Biochemist: The site on this target, a DUF504 domain-containing protein from a Candidatus Woesearchaeota archaeon, sets an exposed tryptophan among lysines, beside a strand edge. How does a nanobody cover greasy and charged groups while satisfying a polar backbone?

The target is: METIVELMNKIKWKEEDKSKFKIAYLDRFKDELQEIKFLDIKEINKFSMIIAMDFGDVEIPLHRIRKVYRDNVCIWKRD

The starting nanobody is: QVQLQESGGGLVQAGGSLRLSCAASGNTDTIDWMGWYRQAPGKEREFVAAISTGGTTIYADSVKGRFTISRDNAKNTVYLQMNSLKPEDTAVYYCASSFLGYWGQGTQVTVSS

A model of the two together, with the target as the first chain:
Amino acid sequence: METIVELMNKIKWKEEDKSKFKIAYLDRFKDELQEIKFLDIKEINKFSMIIAMDFGDVEIPLHRIRKVYRDNVCIWKRD
Amino acid sequence: QVQLQESGGGLVQAGGSLRLSCAASGNTDTIDWMGWYRQAPGKEREFVAAISTGGTTIYADSVKGRFTISRDNAKNTVYLQMNSLKPEDTAVYYCASSFLGYWGQGTQVTVSS
């Protein structure tokens, strides 16, 4: 199974239309999944990503990502 | 912030080779993946190759087998060895890193027939 780090970087580097992709991550405060557009990601580091939010940038560990969607179809998930 | 500096472009005959370099400087501690895009006149920018700090590589199908990406982690520098060059490889080659939407200034590669 492809790692989340490998998948996120394949999308970043190889995908011509990144608007097709959404990411679901576990929100530490609500204990529920939050969905973001891939295009809201400003930076992908080794262990985390920086996401642009309305209230400012937020750093989310990559291990909190639970699902990845392409055109609303889940292409990657973990528990 | 990170600064990216490309070098190694030039004019070469079809079938020839070039080696591009990109050195990263500044706040480089969080950089993992680095790589290359290219843009030919009148075309959209396209992915060429990328490499992680761990040595994992990805390539565009159009360059697989002809181009090799490598890196020197101590210098935060990536290299693109371009062999068997074709006129369609003519483009400005841009280095990119962890920051989405940020590229270096670019280096021109021109392949004559």

Structural biologist: All structures and effects here are computed, with no experiment to confirm them. Numbering is sequential along each chain, with no antibody scheme. Initially, the binder's W33, Y37, F47, A50, I58 and A96 surround the target's helical W13. In CDR3, S98 and L100 pair with the backbone of the target's strand at I44 and K42. Each candidate is compared with the parent sequence, the best design so far, and mutations are always in the binder.

Biochemist: What does D32->E/T53->Q do, in CDR1 and CDR2?

Structural biologist: Predicted affinity is much lower. In the parent, D32 rests against the target's K46 and T53 grazes it. Both replacements are longer and might crowd that lysine, but the candidate has no reliable placement to show this.

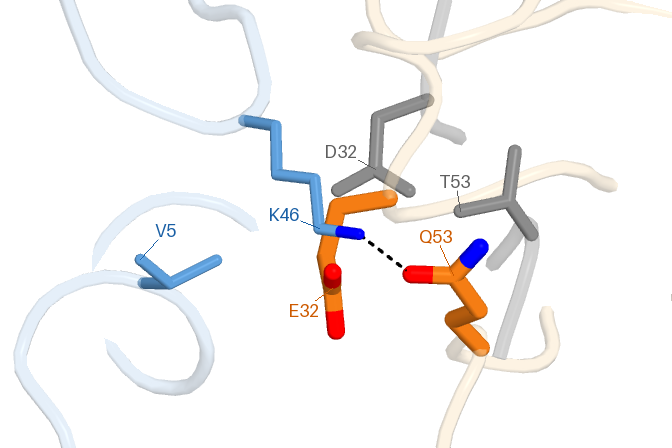
D32->E/T53->Q near the target's V5 and K46, with old side chains gray, new ones orange and target residues blue. The close-ups each come from a single predicted structure, whose polar contacts are dashed; the description keeps to bonds found in a majority of the models.

Biochemist: And L100->P, in CDR3?

Structural biologist: It brings a predicted gain and becomes the parent sequence. Leucine lies against the target's K12, K42, E43 and I44, with a backbone hydrogen bond to K42. Proline lacks an amide hydrogen and keeps only the E43 contact. However, the binder's S98 gains hydrogen bonds to the target's N9 and W13, and its F99 settles among the target's M8, F38, I41 and I44. That rearrangement may outweigh the lost contacts.

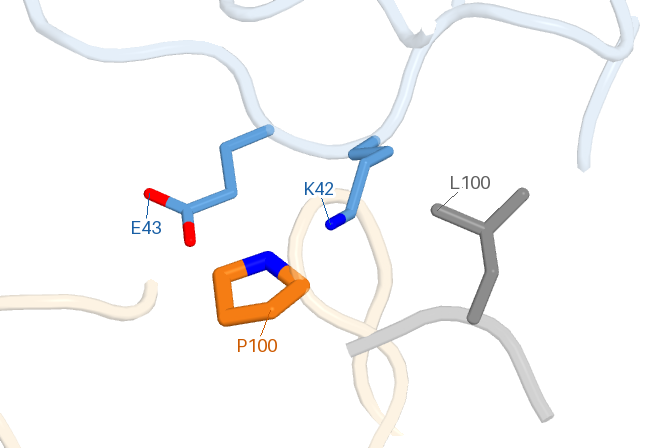
L100->P beside the target's K42 and E43, with the old binder laid onto the new pose.

Biochemist: What about T30->I/F99->K/P100->L, spanning CDR1 and CDR3?

Structural biologist: Predicted affinity is higher, and all three mutations carry forward. Where T30 has no stable contact in the parent, I30 leans on the target's N45 and forms a backbone hydrogen bond with K46. K99 gives up phenylalanine's extensive packing, while L100 recovers its strand contacts, and the backbones of S97 and S98 bond to the target's K12. The wider polar network may repay the lost aromatic, though no mutation can be credited alone.

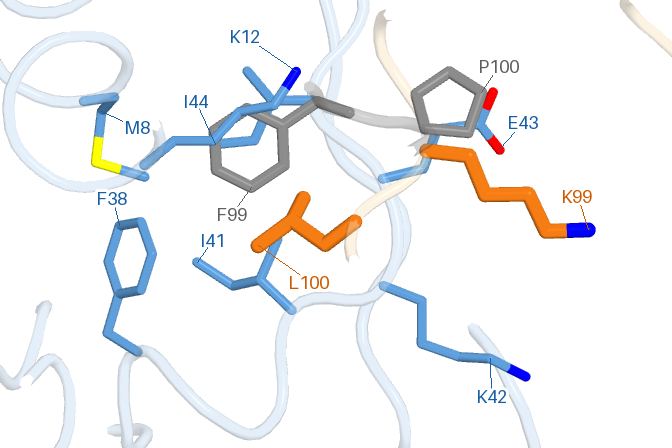
F99->K/P100->L with the target's M8, K12, F38 and I41 through I44.

Biochemist: How does I30->L/Y59->F fare, in CDR1 and CDR2?

Structural biologist: It gives a large predicted loss, with no dependable binding geometry. Leucine branches farther from the backbone than isoleucine, which might disturb the fit against the target's N45. Y59 bonds to the target's K14 through its backbone, so removing the hydroxyl offers no obvious explanation.

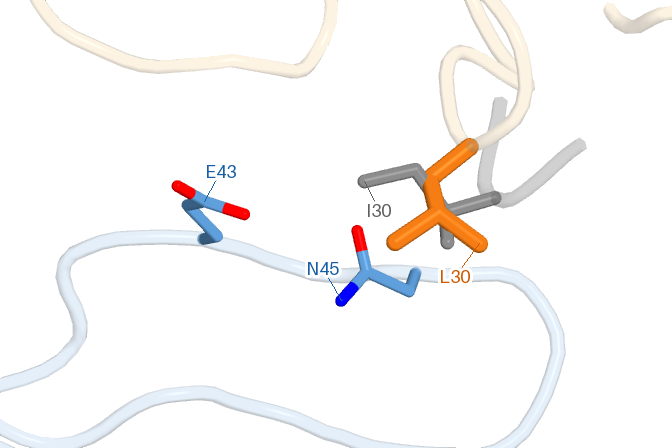
I30->L beside the target's E43 and N45.

Biochemist: What happens with S98->M/K99->F, both in CDR3?

Structural biologist: Predicted affinity is far lower, and the complex is uncertain. The parent's S98 uses its hydroxyl to bond with the target's N45 and I44 backbone, which methionine cannot reproduce. K99 makes only glancing contacts, and earlier parents accommodate phenylalanine there, so I suspect the serine replacement, without proof.

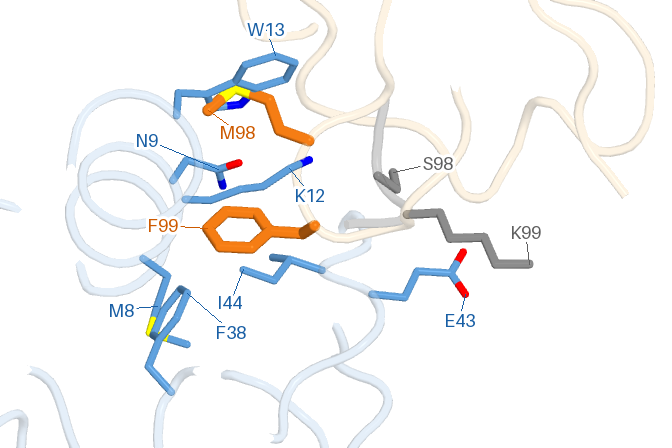
S98->M/K99->F laid onto the parent's pose, near the target's M8, N9, K12, W13, F38, E43 and I44.

Biochemist: Suppose we take two acidic residues, I30->D/L100->E?

Structural biologist: The result is a predicted loss. D30 loses isoleucine's hold on the target's N45 and K46, and E100 merely brushes K42, without leucine's packing or backbone bond. The binder's D61 gains a salt bridge to the target's K14, but that apparently fails to compensate. Nearby lysines do not guarantee a home for a carboxylate.

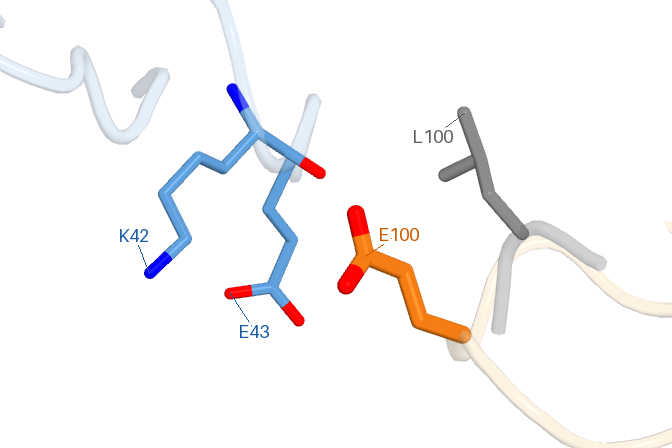
L100->E beside the target's K42 and E43, with the old binder laid onto the new pose.

Biochemist: And I58->L/S98->T/L100->P, across CDR2 and CDR3?

Structural biologist: Here the predicted loss is large. Position 58 moves from the target's W13 and K14 to K10. T98 keeps the backbone bond to K12 but loses those to I44 and N45, and P100 touches K42 without bonding. Proline's earlier gain comes with F99 and S98 beside it, so its value may depend on its neighbors.

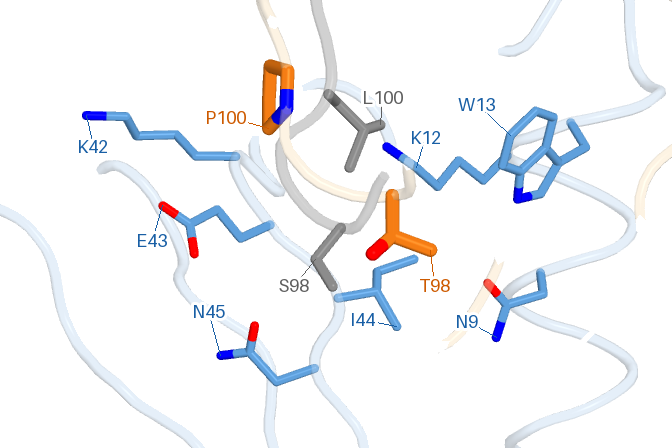
S98->T/L100->P with the target's N9, K12, W13 and K42 through N45.

Biochemist: What comes of M34->L/T53->L, in CDR1 and CDR2?

Structural biologist: Predicted affinity is sharply lower, and no convincing pose emerges. M34 and T53 only skim the target's W13 and K46, respectively, so their contacts do not explain it. Position 34 usually faces the nanobody core, where a change could affect loop support.

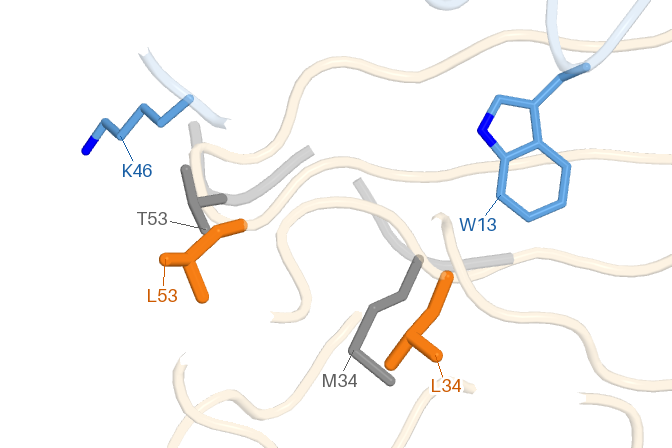
M34->L/T53->L near the target's W13 and K46.

Biochemist: What does I30->Y do by itself in CDR1?

Structural biologist: That mutation alone causes a large predicted loss, leaving the placement unresolved. A bulky ring may not fit where isoleucine meets the target's N45 and bonds to K46. Size cannot be the whole story, since leucine and aspartate also appear here in losing candidates, albeit with other mutations.

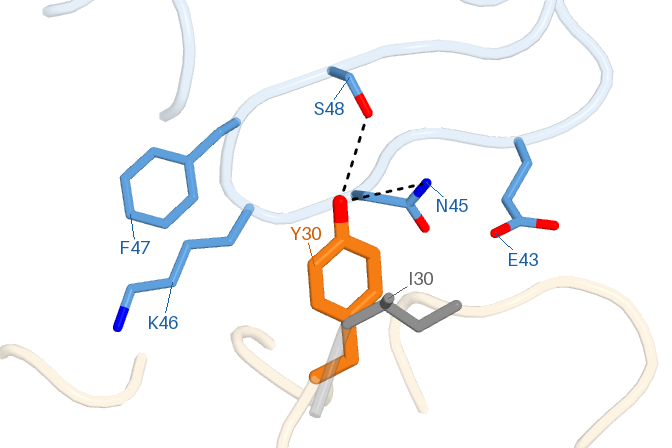
I30->Y near the target's E43, N45, K46, F47 and S48.

Biochemist: How about G35->R/Y59->P/L100->I, one in each CDR?

Structural biologist: Predicted affinity is much lower, with no trustworthy complex. Arginine adds bulk and charge where glycine just reaches the target's W13. Proline constrains the backbone that bonds to K14, and isoleucine reshapes the side chain lying along K42 to I44. Any of these could be responsible.

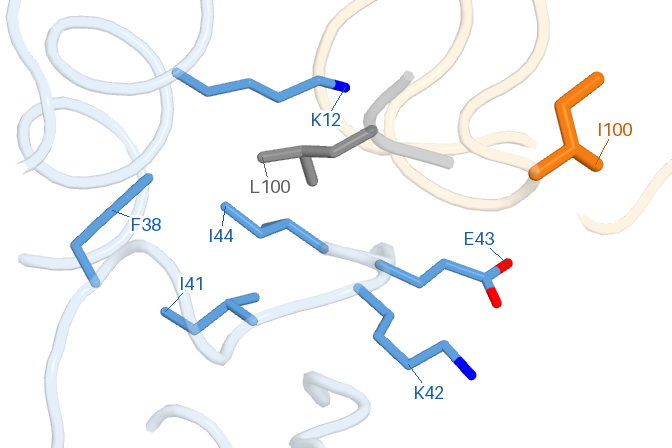
L100->I laid onto the parent's pose, with the target's K12, F38 and I41 through I44.

Biochemist: And W33->D/I58->T/S97->D, also spread over all three CDRs?

Structural biologist: A large predicted loss follows, and the binding mode is undetermined. W33 and I58 both cover the target's W13 in the parent, and smaller polar residues would plausibly leave that ring exposed. D97 also puts a charge where serine's backbone bonds to the target's K12. The effects cannot be separated.

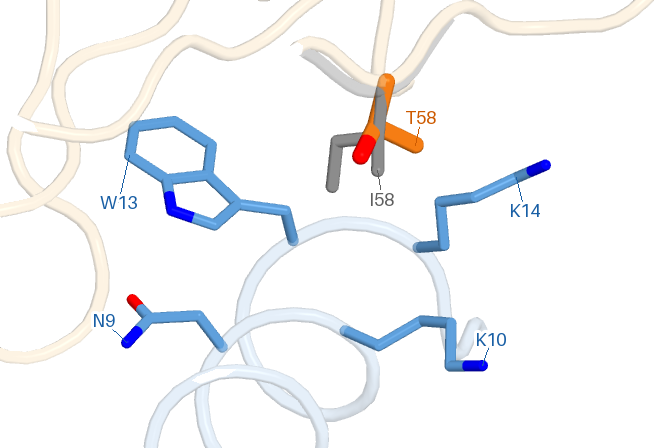
I58->T laid onto the parent's pose, near the target's N9, K10, W13 and K14.

Biochemist: What is the effect of W33->Y/Y59->G, in CDR1 and CDR2?

Structural biologist: It yields a large predicted gain, making this the parent sequence. Y33 meets the target's N9 and W13 just as tryptophan does, and G59 preserves the backbone bond to K14. The new contacts lie elsewhere: S98 reaches the target's E43, and L100 reaches I41. A smaller ring or freer backbone may let the binder seat better, but neither mutation is isolated.

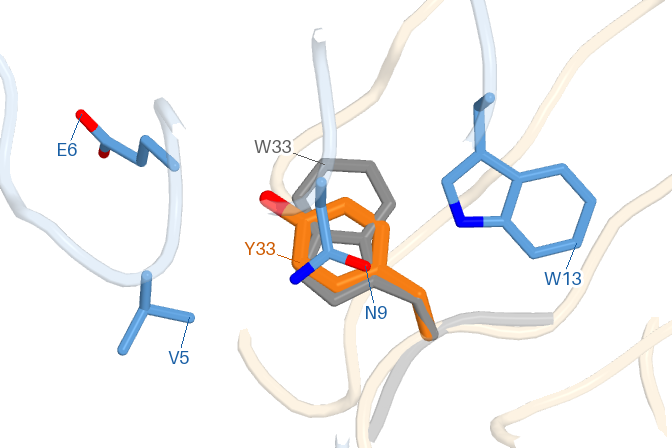
W33->Y with the target's V5, E6, N9 and W13.

Biochemist: What about D32->T/L100->I, in CDR1 and CDR3?

Structural biologist: Predicted affinity is far lower. T32 retains contact with the target's K46 and adds V5, though it removes a charge near the lysine. I100 keeps only the packing against K42, losing the backbone bond, while the binder's S98 lets go of E43 and N45. Branching next to the backbone may hinder this loop's approach to the strand, although T32 could contribute.

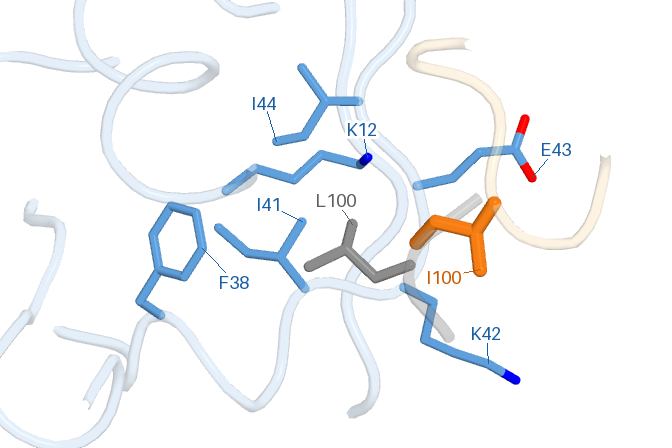
L100->I with the target's K12, F38 and I41 through I44.

Biochemist: And S98->G alone, in CDR3?

Structural biologist: The predicted loss is large. Serine ties together the target's K12, E43, I44 and N45, whereas glycine makes no lasting contact and the binder shifts. With methionine and threonine also in losing candidates, I infer that this position suits a small, unbranched side chain bearing a hydroxyl.

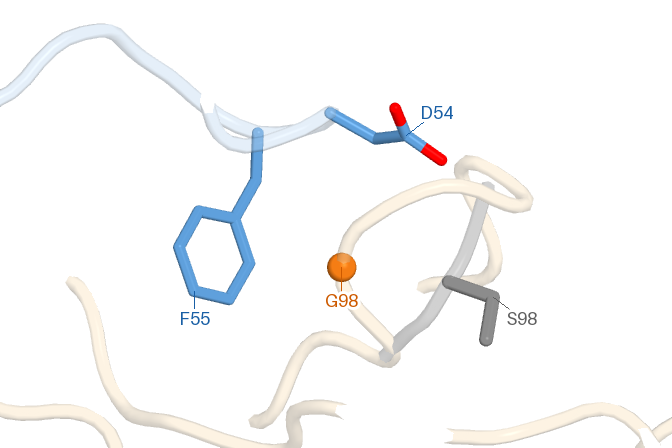
S98->G near the target's D54 and F55, with the old binder laid onto the new pose.

Biochemist: What does I58->L do on its own in CDR2?

Structural biologist: Predicted affinity is essentially unchanged, and the parent keeps isoleucine. I58 now lies against the target's N9, K10 and K14, while leucine contacts W13 and K14. Either aliphatic shape seems to serve, hinting that the earlier loss involving L58 arises in CDR3, although that parent differs.

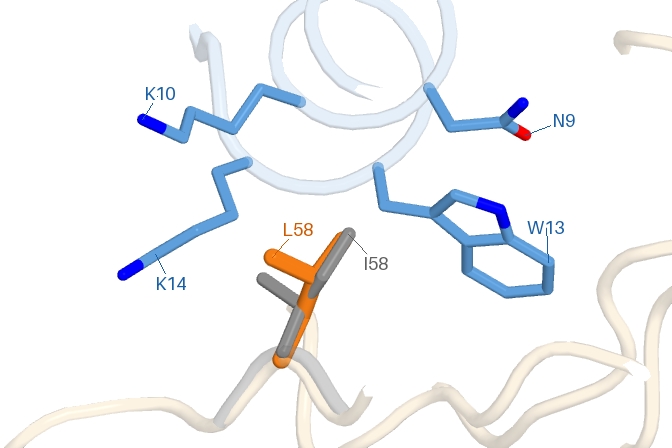
I58->L with the target's N9, K10, W13 and K14.

Biochemist: How does G59->D/A96->F do, in CDR2 and CDR3?

Structural biologist: Predicted affinity is much lower, without a credible docked arrangement. Alanine already sits against the target's W13, so phenylalanine may overfill that space. Aspartate might instead disturb the backbone bond from position 59 to the target's K14, and the cause stays open.

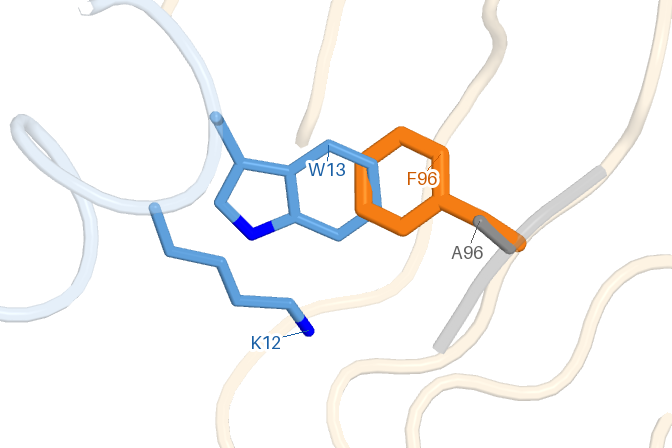
A96->F laid onto the parent's pose, beside the target's K12 and W13.

Biochemist: Which design is best overall?

Structural biologist: The one carrying T30->I/W33->Y/Y59->G/F99->K, with leucine restored at 100. Its modelled interface is confident, and its predicted affinity is much higher than at the start.

Its sequence is: QVQLQESGGGLVQAGGSLRLSCAASGNTDIIDYMGWYRQAPGKEREFVAAISTGGTTIGADSVKGRFTISRDNAKNTVYLQMNSLKPEDTAVYYCASSKLGYWGQGTQVTVSS

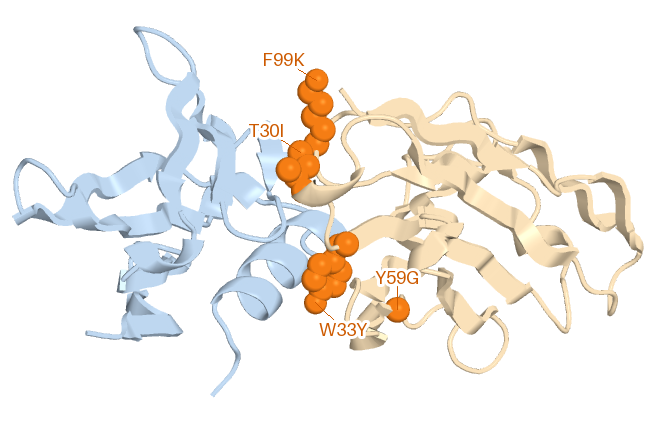
The final complex, with the target pale blue, the binder pale orange and side chains that differ from the start as orange spheres.

Biochemist: So what does this target want from a binder?

Structural biologist: The predictions favor a snug enclosure for the target's W13, built from the binder's aromatic Y33, Y37 and F47 and small A50 and A96. Beside it, position 58 takes isoleucine or leucine, and position 59 bonds to the target's K14 through its backbone, for which glycine suffices.

Along the target's strand and adjoining loop, they favor serine at binder position 98 for hydrogen bonding, leucine at 100 for packing and backbone pairing, and isoleucine at 30, with D32 against the target's K46. Proline at 100 helps only in the starting context.

The clearest things to avoid are glycine at 98 and tyrosine at 30. Combined mutations also caution against acids at 30 and 100, isoleucine at 100, larger residues at 98, and added bulk or charge around the target's W13.